# Nanobody mutations at the interface with MMAB

The target is the corrinoid adenosyltransferase MMAB: MFHVTNLFKLMESTSLRKLSSKSFPKIYTKTGDKGTSATYTGERRSKDDVIFEALGSTDELSSAIGLAAEYCKDQDLISRLQQVQCVLQDIGSCVATPHSSAREAHLKNTQFTPIYTEDLENWIDRYTEELPPLKNFILPSGGLCSAHLHVARSICRRAERRVVPLVKANEISQEPLKYLNRLSDFLFTAARFAAMKDGREEKNYQRPKHLDKSDSVK

The starting nanobody, numbered sequentially rather than by an antibody scheme: QVQLVESGGGVVQPGRSLRLSCAASGSNFSIGKMGWYRQAPGKQRELVASIYSLSGSTNYADSVKGRFTISRDNSKNTMYLQMNSLKPEDTAVYYCYARATVYGGGGGRMLADYWGQGTQVTVSS

Computed backbone of the complex, before any changes:
């Protein structure tokens, strides 16, 4: 947290903000636009909170992918997962430099290319051609690489949700959001591929047997 | 589950145009890729054109490049194939194709391929 706070002050685009770097302690405590309630009860929150949550979720996603890659044996998949981690770093840069810092926003908009999402779409197609068709919903399973990729997939969905407010407020372009949306499908497909390459079955959903009608979980 | 319905087929003279449509319907799904395949009598089904839903990237068979244009209306889950300068060799049954993720009520997920029933296009004088 301490290093993240200093990074944010250094990444602010206005040259006048460099003079305030000596007052770092207040960057995330929010002194300016408090125009929201102090709670996250679904109303509003400060811009700093939204940015921190998006950065944290994106960082967590990259870490989960890195962990999954340590169990991966397929060289092409390892390489593609590493490329995803690099693109996630670029998303982090976009989130850390919102359009309200107009000078940097112009520069950042030219750096996140739609080609990244196109890569994911092509990779999904290539892996899908090697996979049997799914006829049933599956449980996250199929060996350690596959299981960790499913964990990463779930984290990816949360990271996408944390980026949505920034896109709706026009603080970043739609391209990082499109990438995260497609990335969850890529991680699903990659998890299936990893299970196949490890010689492991994917377990199908089956309605639990012998459930009592009074079971309130339903 | 996803259902695909084609429309716009018919009989036309060489050099004329047709526009095919494909509407995807169902509950709780997301389209990743859509496309058109065709099958002429006695031949195998072949890709004509495809489009990715998010990137908008397209792919065309060499035989139709410059004459056919695939497009998509994201708000309607509808895909189009504009077929210009039609030739007798374009005569075939045209099938809508989609790759889609279907989400279950319990958080399940299934990525699968779906096909329409086909629409006849006949190019003859």
């Amino acid at each position: 947290m301490f290093h993240v706070t200093n990074l944010f002050k250094l990444m602010e685009s206005t040259s006048l903000r460099k003079l305030s770097s000596k007052s770092f302690p207040k960057i995330y405590t929010k002194t300016g636009d408090k125009g929201t309630s102090a709670t996250y009860t679904g109303e509003r929150r400060s811009k700093d909170d939204v940015i921190f949550e998006a950065l944290g979720s994106t960082d967590e996603l990259s870490s989960a992918i890195g962990l999954a890659a340590e169990y991966c044996k397929d060289q092409d998949l390892i390489s593609r997962l590493q490329q995803v981690q690099c693109v996630l770093q670029d998303i982090g840069s976009c989130v850390a430099t919102p359009h309200s810092s107009a000078r940097e926003a112009h520069l950042k908009n030219t750096q996140f290319t739609p080609i990244y999402t196109e890569d994911l779409e092509n990779w999904i197609d290539r892996y899908t051609e090697e996979l049997p068709p799914l006829k049933n919903f599956i449980l996250p399973s199929g060996g350690l690489c596959s299981a960790h990729l499913h964990v990463a997939r779930s984290i990816c969905r949360r990271a996408e949700r944390r980026v949505v407010p920034l896109v709706k407020a026009n603080e970043i372009s739609q391209e990082p959001l499109k990438y995260l949306n497609r990335l969850s499908d890529f991680l699903f497909t990659a998890a299936r591929f990893a299970a196949m390459k490890d010689g492991r079955e994917e377990k199908n959903y089956q309605r639990p047997k012998h459930l009592d009608k009074s079971d309130s979980v339903k | 589950q996803v259902q695909l319905v084609e429309s716009g087929g018919g009989v036309v003279q060489p050099g004329r145009s047709l526009r095919l449509s494909c509407a995807a319907s169902g509950s709780n799904f997301s389209i990743g890729k859509m496309g058109w395949y065709r099958q002429a009598p006695g031949k195998q089904r072949e890709l004509v054109a495809s489009i990715y839903s998010l990137s908008g990237s397209t792919n065309y068979a060499d035989s139709v490049k410059g004459r056919f244009t695939i497009s998509r209306d994201n708000s309607k889950n509808t895909m189009y194939l504009q077929m210009n300068s039609l030739k007798p060799e374009d005569t075939a049954v045209y099938y809508c194709y989609a790759r889609a993720t279907v989400y279950g009520g319990g958080g399940g997920r299934m990525l699968a391929d779906y096909w329409g029933q086909g629409t006849q296009v006949t190019v003859s004088s």

All structures and binding effects here are model predictions, so experiments could show something different.

## Trial 1: S53→R

The thing to know about S53→R is that it is predicted to weaken the interaction. In CDR2, serine hydrogen-bonds to target R182, whereas arginine loses that bond and only grazes target N181. A long cation may be unwelcome beside R182. The starting design remains the template, meaning the best design so far.

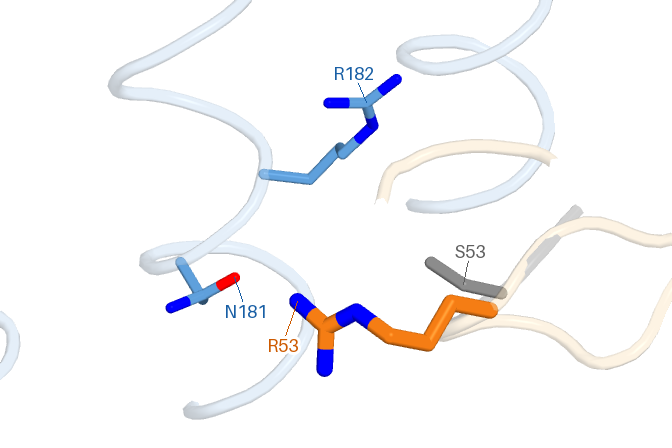
S53→R near target N181 and R182, with the old side chain gray, the new one orange and target residues blue. In every panel, a dashed line is a polar contact in that particular model; the description keeps to bonds found in a majority of the models.

## Trial 2: Y52→N

Y52→N probably leaves the nanobody binding about as tightly, going by the prediction. This CDR2 tyrosine rests against target E121 and D125 and hydrogen-bonds to N122 and D125. Asparagine keeps only the E121 packing, which suggests the other contacts add little net benefit. The template keeps Y52.

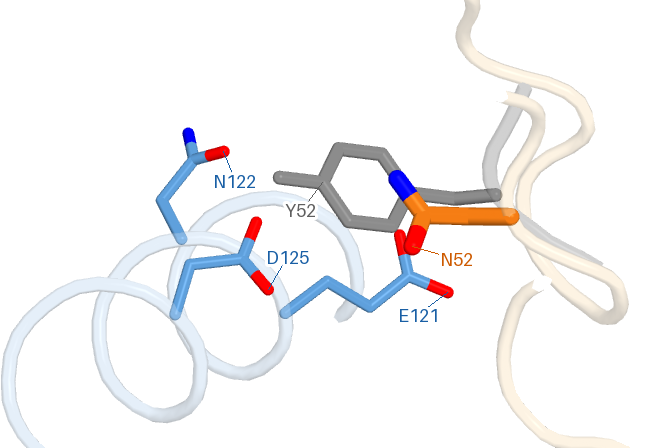
Y52→N with target E121, N122 and D125.

## Trial 3: L54→Y/R99→H/R109→F

L54→Y/R99→H/R109→F gets a predicted call of far worse. In the template, CDR2's L54 lies against target K178, N181 and R182, while CDR3's R99 and R109 form salt bridges to target D125 and D185, respectively. Losing both arginines could be costly, but the variant cannot be placed reliably, and no mutation can be blamed individually. None is kept.

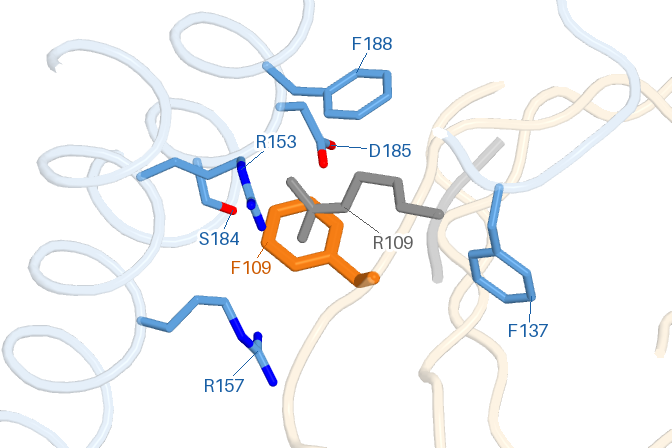
R109→F with target F137, R153, R157, S184, D185 and F188.

## Trial 4: Y52→R

Relative to the template, Y52→R seems to disfavor complex formation in the model. Arginine keeps the hydrogen bond to target N122 and forms salt bridges with E121 and D125, though the ring's packing against D125 goes. These attractive-looking contacts don't explain the decline. Y52 stays.

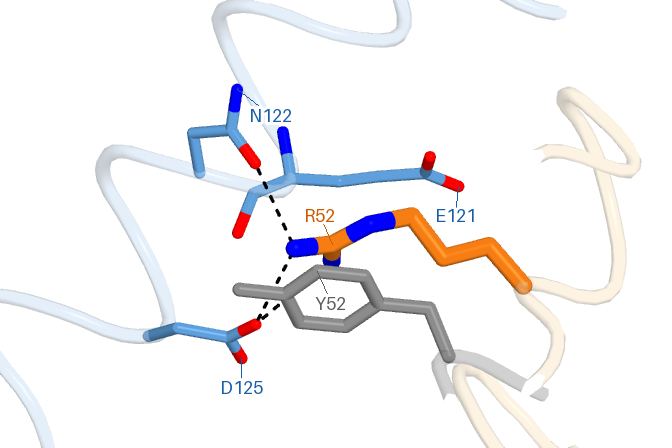
Y52→R beside target E121, N122 and D125.

## Trial 5: T101→Y/R109→E/L111→W

The thing to know about T101→Y/R109→E/L111→W is that it greatly weakens the predicted interaction. In the template's CDR3, T101 hydrogen-bonds to target D185, R109 pairs with the same aspartate, and L111 leans on target F188. Disturbing both D185 partners while adding bulk may be too much, but there is no trustworthy pose to check. The template is unchanged.

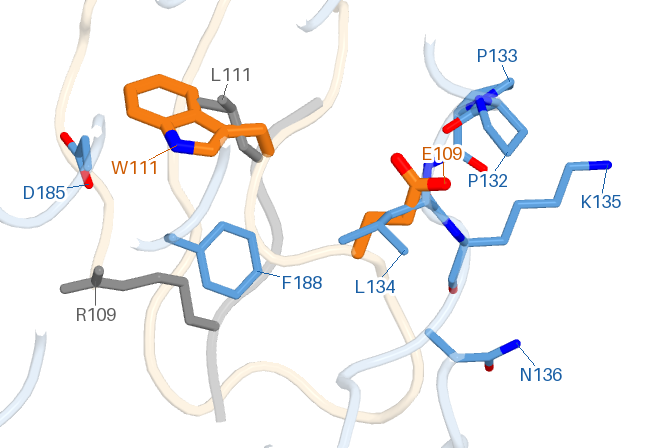
R109→E/L111→W laid onto the template's pose, with target P132 through N136, D185 and F188.

## Trial 6: G108→L

G108→L probably makes the nanobody bind more tightly, according to the model. Glycine at this CDR3 position hardly reaches target F137, while leucine packs against both F137 and Y205, plausibly burying aromatic surface. Binder Y52 also gains packing against target N122. L108 joins the template.

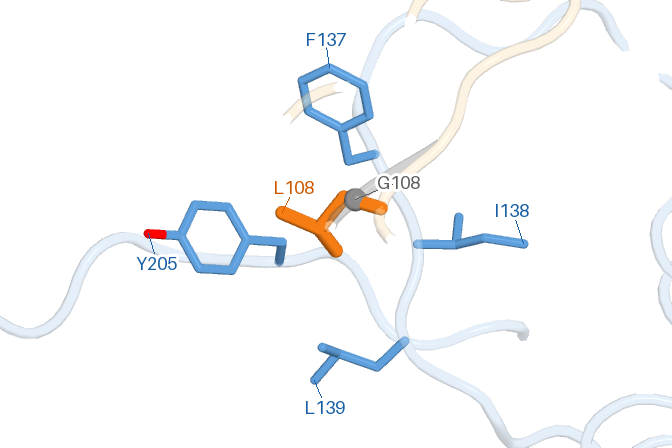
G108→L with target F137, I138, L139 and Y205.

## Trial 7: M110→D

For M110→D, the computed call is worse. This CDR3 methionine lies along target loop residues L134, K135, N136 and F137. Aspartate hydrogen-bonds to the backbone of target F137 and I138 but gives up K135 and N136, and CDR2 loses contacts too. The new bonds may not repay the cost of stripping water from a carboxylate. M110 stays.

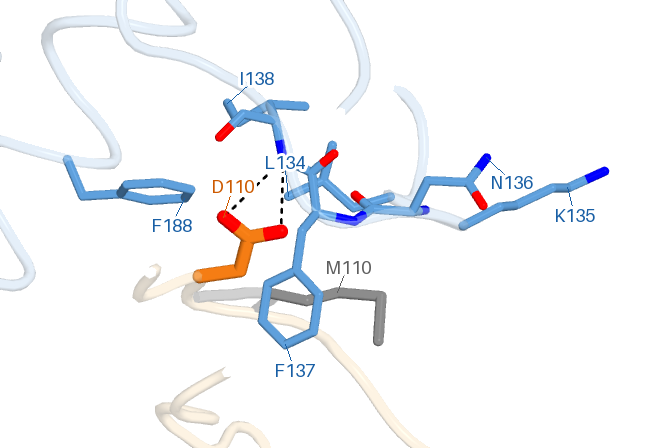
M110→D with target L134 through I138 and F188.

## Trial 8: L108→W

Compared with the template, L108→W is predicted to disfavor the complex. Tryptophan still touches target F137 but trades Y205 for L139 and P140, suggesting that the large ring cannot settle where leucine does. Elsewhere, binder R99 and L111 gain packing while Y52 and L54 lose hydrogen bonds. The template keeps leucine.

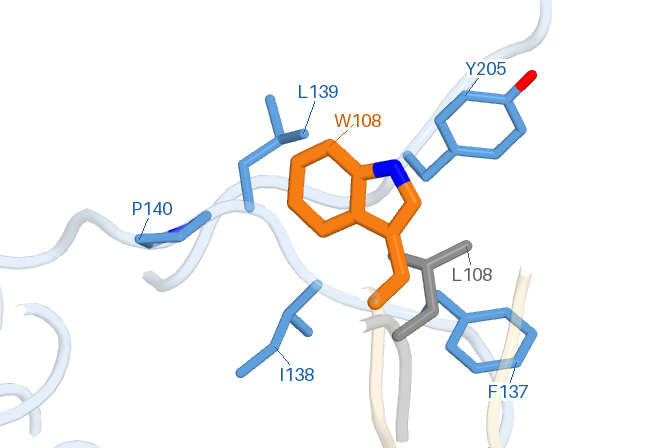
L108→W with target F137 through P140 and Y205.

## Trial 9: I31→Y/S53→G/M110→L

The main point about I31→Y/S53→G/M110→L is that it weakens the modelled interaction. Glycine removes the serine's hydrogen bond to target R182, although its backbone bonds to target E121. In CDR1, Y31 bonds to target R182 through its own backbone, where isoleucine made only glancing contact. Binder L110 covers the same loop residues as methionine.

Losing the serine would fit trial 1, but the three effects can't be separated. None carries forward.

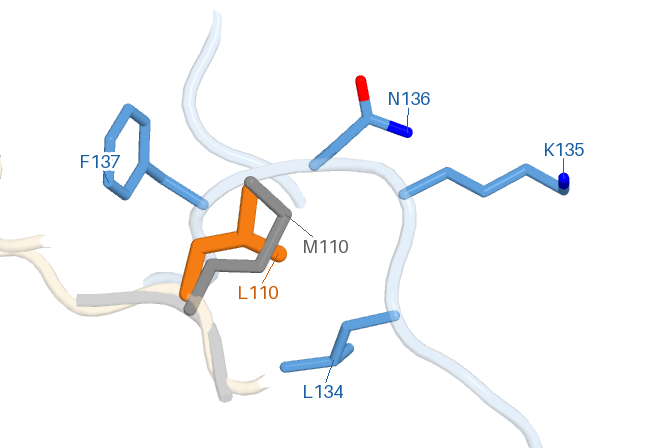
M110→L against target L134, K135, N136 and F137.

## Trial 10: G32→Y

G32→Y is expected to leave the nanobody binding more tightly. This CDR1 glycine only brushes target E121 and R182. Tyrosine packs among the target's helical residues E121, I124, D125 and R182, and hydrogen-bonds to D125 and the E121 backbone. Filling that space apparently outweighs the contacts lost between binder Y52 and target N122, and between binder L54 and target E121. Y32 enters the template.

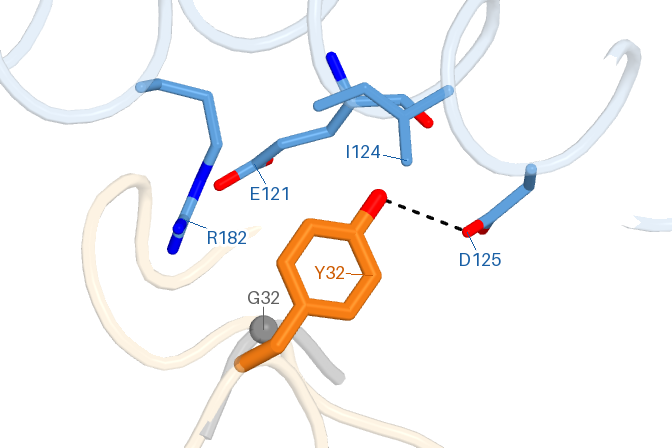
G32→Y among target E121, I124, D125 and R182.

## Trial 11: Y32→N

The predicted call on Y32→N is worse. Asparagine finds a hydrogen bond to target D185, and the CDR2 contacts lost in trial 10 return, but all the tyrosine's packing and hydrogen bonds disappear. Like glycine, asparagine seems too small to fill the site. Y32 stays.

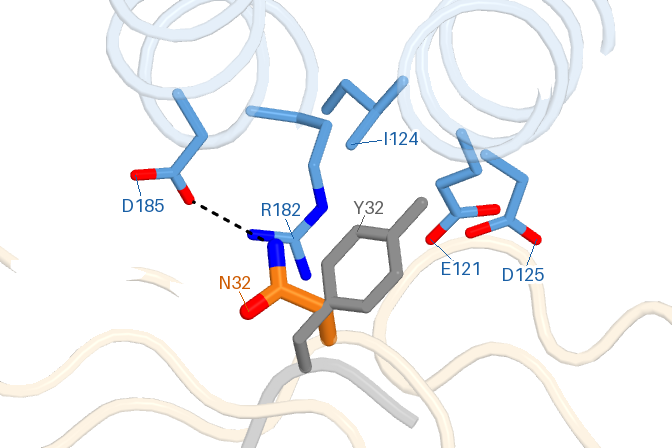
Y32→N with target E121, I124, D125, R182 and D185.

## Trial 12: L108→Y

Relative to the template, L108→Y seems to disfavor the modelled complex. Tyrosine keeps target F137 and picks up L139 but loses Y205, much as tryptophan does. Of the residues tried here, only leucine spans F137 and Y205, so shape probably matters more than size. It remains in the template.

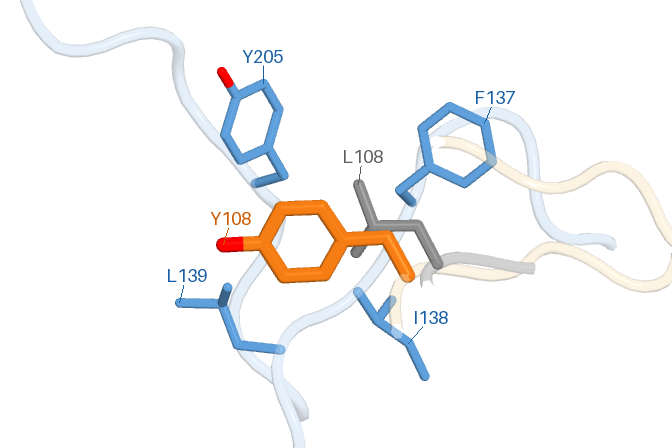
L108→Y beside target F137, I138, L139 and Y205.

## Trial 13: R109→E

The thing to know about R109→E is that it leaves predicted binding about the same. Arginine pairs with target D185 and rests on F188, but sits near the like charges of R153 and R157. Glutamate forms salt bridges with those two arginines and gives up D185 and F188, apparently an even trade.

This hints that R109→E alone doesn't account for trial 5, although the template has since changed. R109 is retained.

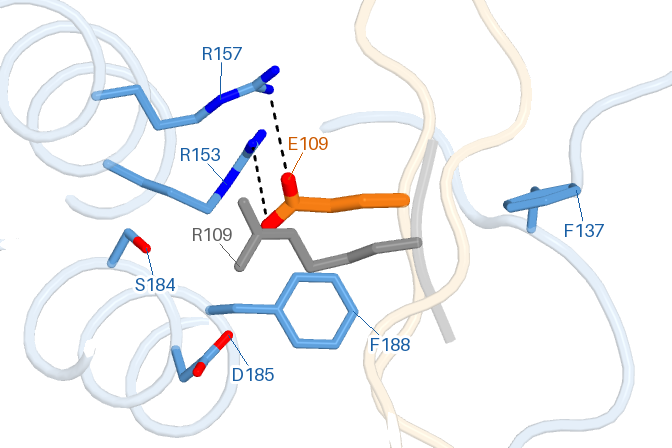
R109→E with target F137, R153, R157, S184, D185 and F188.

## Trial 14: L54→W

Going by the model, L54→W probably leaves the nanobody binding far less tightly. Leucine sits against target N181 and R182, whereas tryptophan contacts K178 and R182, and binder S57 loses its packing on target E118. The indole may be too bulky against this helix, though such modest contact changes don't explain so large a drop. L54 stays.

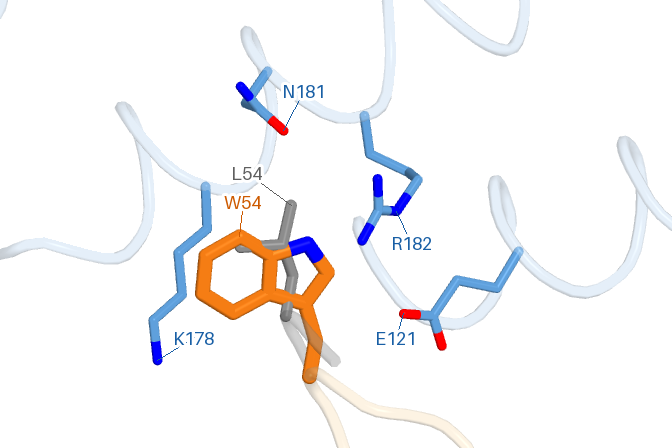
L54→W near target E121, K178, N181 and R182.

## Trial 15: S55→N/S57→K/R109→Y

For S55→N/S57→K/R109→Y, the predicted call is better. In CDR2, N55 loses serine's hydrogen bond to target E121 and finds no lasting partner, while K57 replaces packing against target E118 with a salt bridge.

In CDR3, Y109 packs against target R153, R157, S184 and F188, and hydrogen-bonds to the D185 side chain and the backbone of S184 and D185. A neutral ring plausibly keeps D185 and F188 engaged without arginine's charge repulsion. This trial alone can't assign credit, and all three mutations join the template.

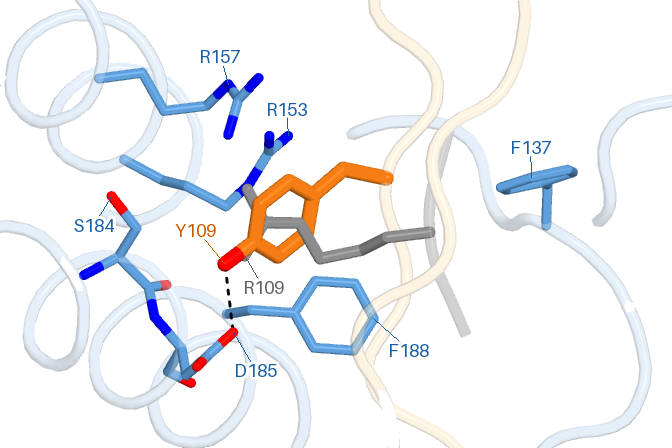
R109→Y among target F137, R153, R157, S184, D185 and F188.

## Trial 16: K57→S

Relative to the template, K57→S seems to leave predicted complex formation unaffected. The salt bridge to target E118 goes, and serine scarcely reaches that residue. The gain in trial 15 therefore probably comes from the other mutations, with the contacts pointing to Y109, although it is never separated from N55. The template keeps K57.

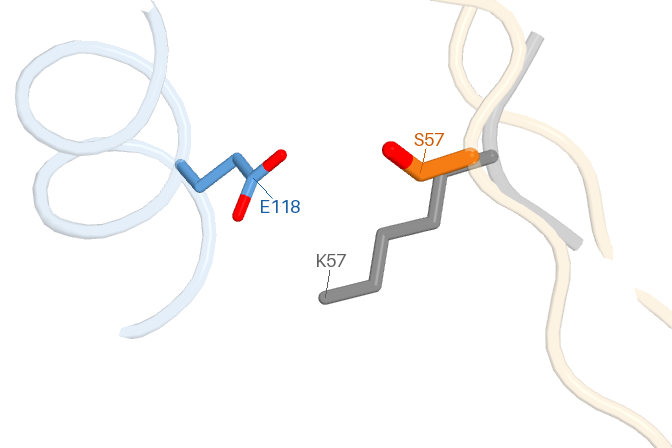
K57→S beside target E118.

## What this target wants from a binder

The best design carries G32→Y/S55→N/S57→K/G108→L/R109→Y. It has a confidently modelled interface and is predicted to bind far better than the start.

Its sequence: QVQLVESGGGVVQPGRSLRLSCAASGSNFSIYKMGWYRQAPGKQRELVASIYSLNGKTNYADSVKGRFTISRDNSKNTMYLQMNSLKPEDTAVYYCYARATVYGGGGLYMLADYWGQGTQVTVSS

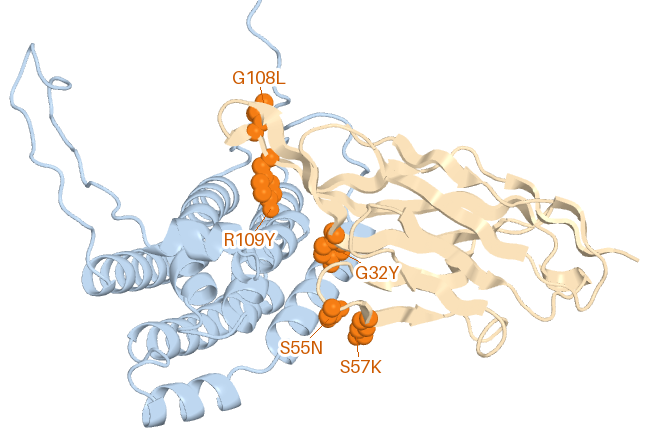
The final complex, with the target pale blue, the binder pale orange and side chains that differ from the start as orange spheres.

The predictions favor well-fitted packing backed by hydrogen bonds. On the binder, that means tyrosine at 32 between the helical residues around target D125 and R182, leucine at 108 across target F137 and Y205, and, less certainly, tyrosine at 109 beside target D185 and F188.

They also favor keeping a small hydrogen-bonding serine at 53, leucine at 54 and a nonpolar methionine at 110. Binder K33 and R99 pair with target D125, T101 bonds to target D185, and L111 covers target F188, though none of these is tested alone.

The changes predicted to hurt are aromatics at 108, tryptophan at 54, small residues at 32, aspartate at 110 and arginine at 52 or 53. New salt bridges from positions 52, 57 and 109 bring no clear computed gain, so the predictions favor choosing side chains for fit ahead of charge pairing.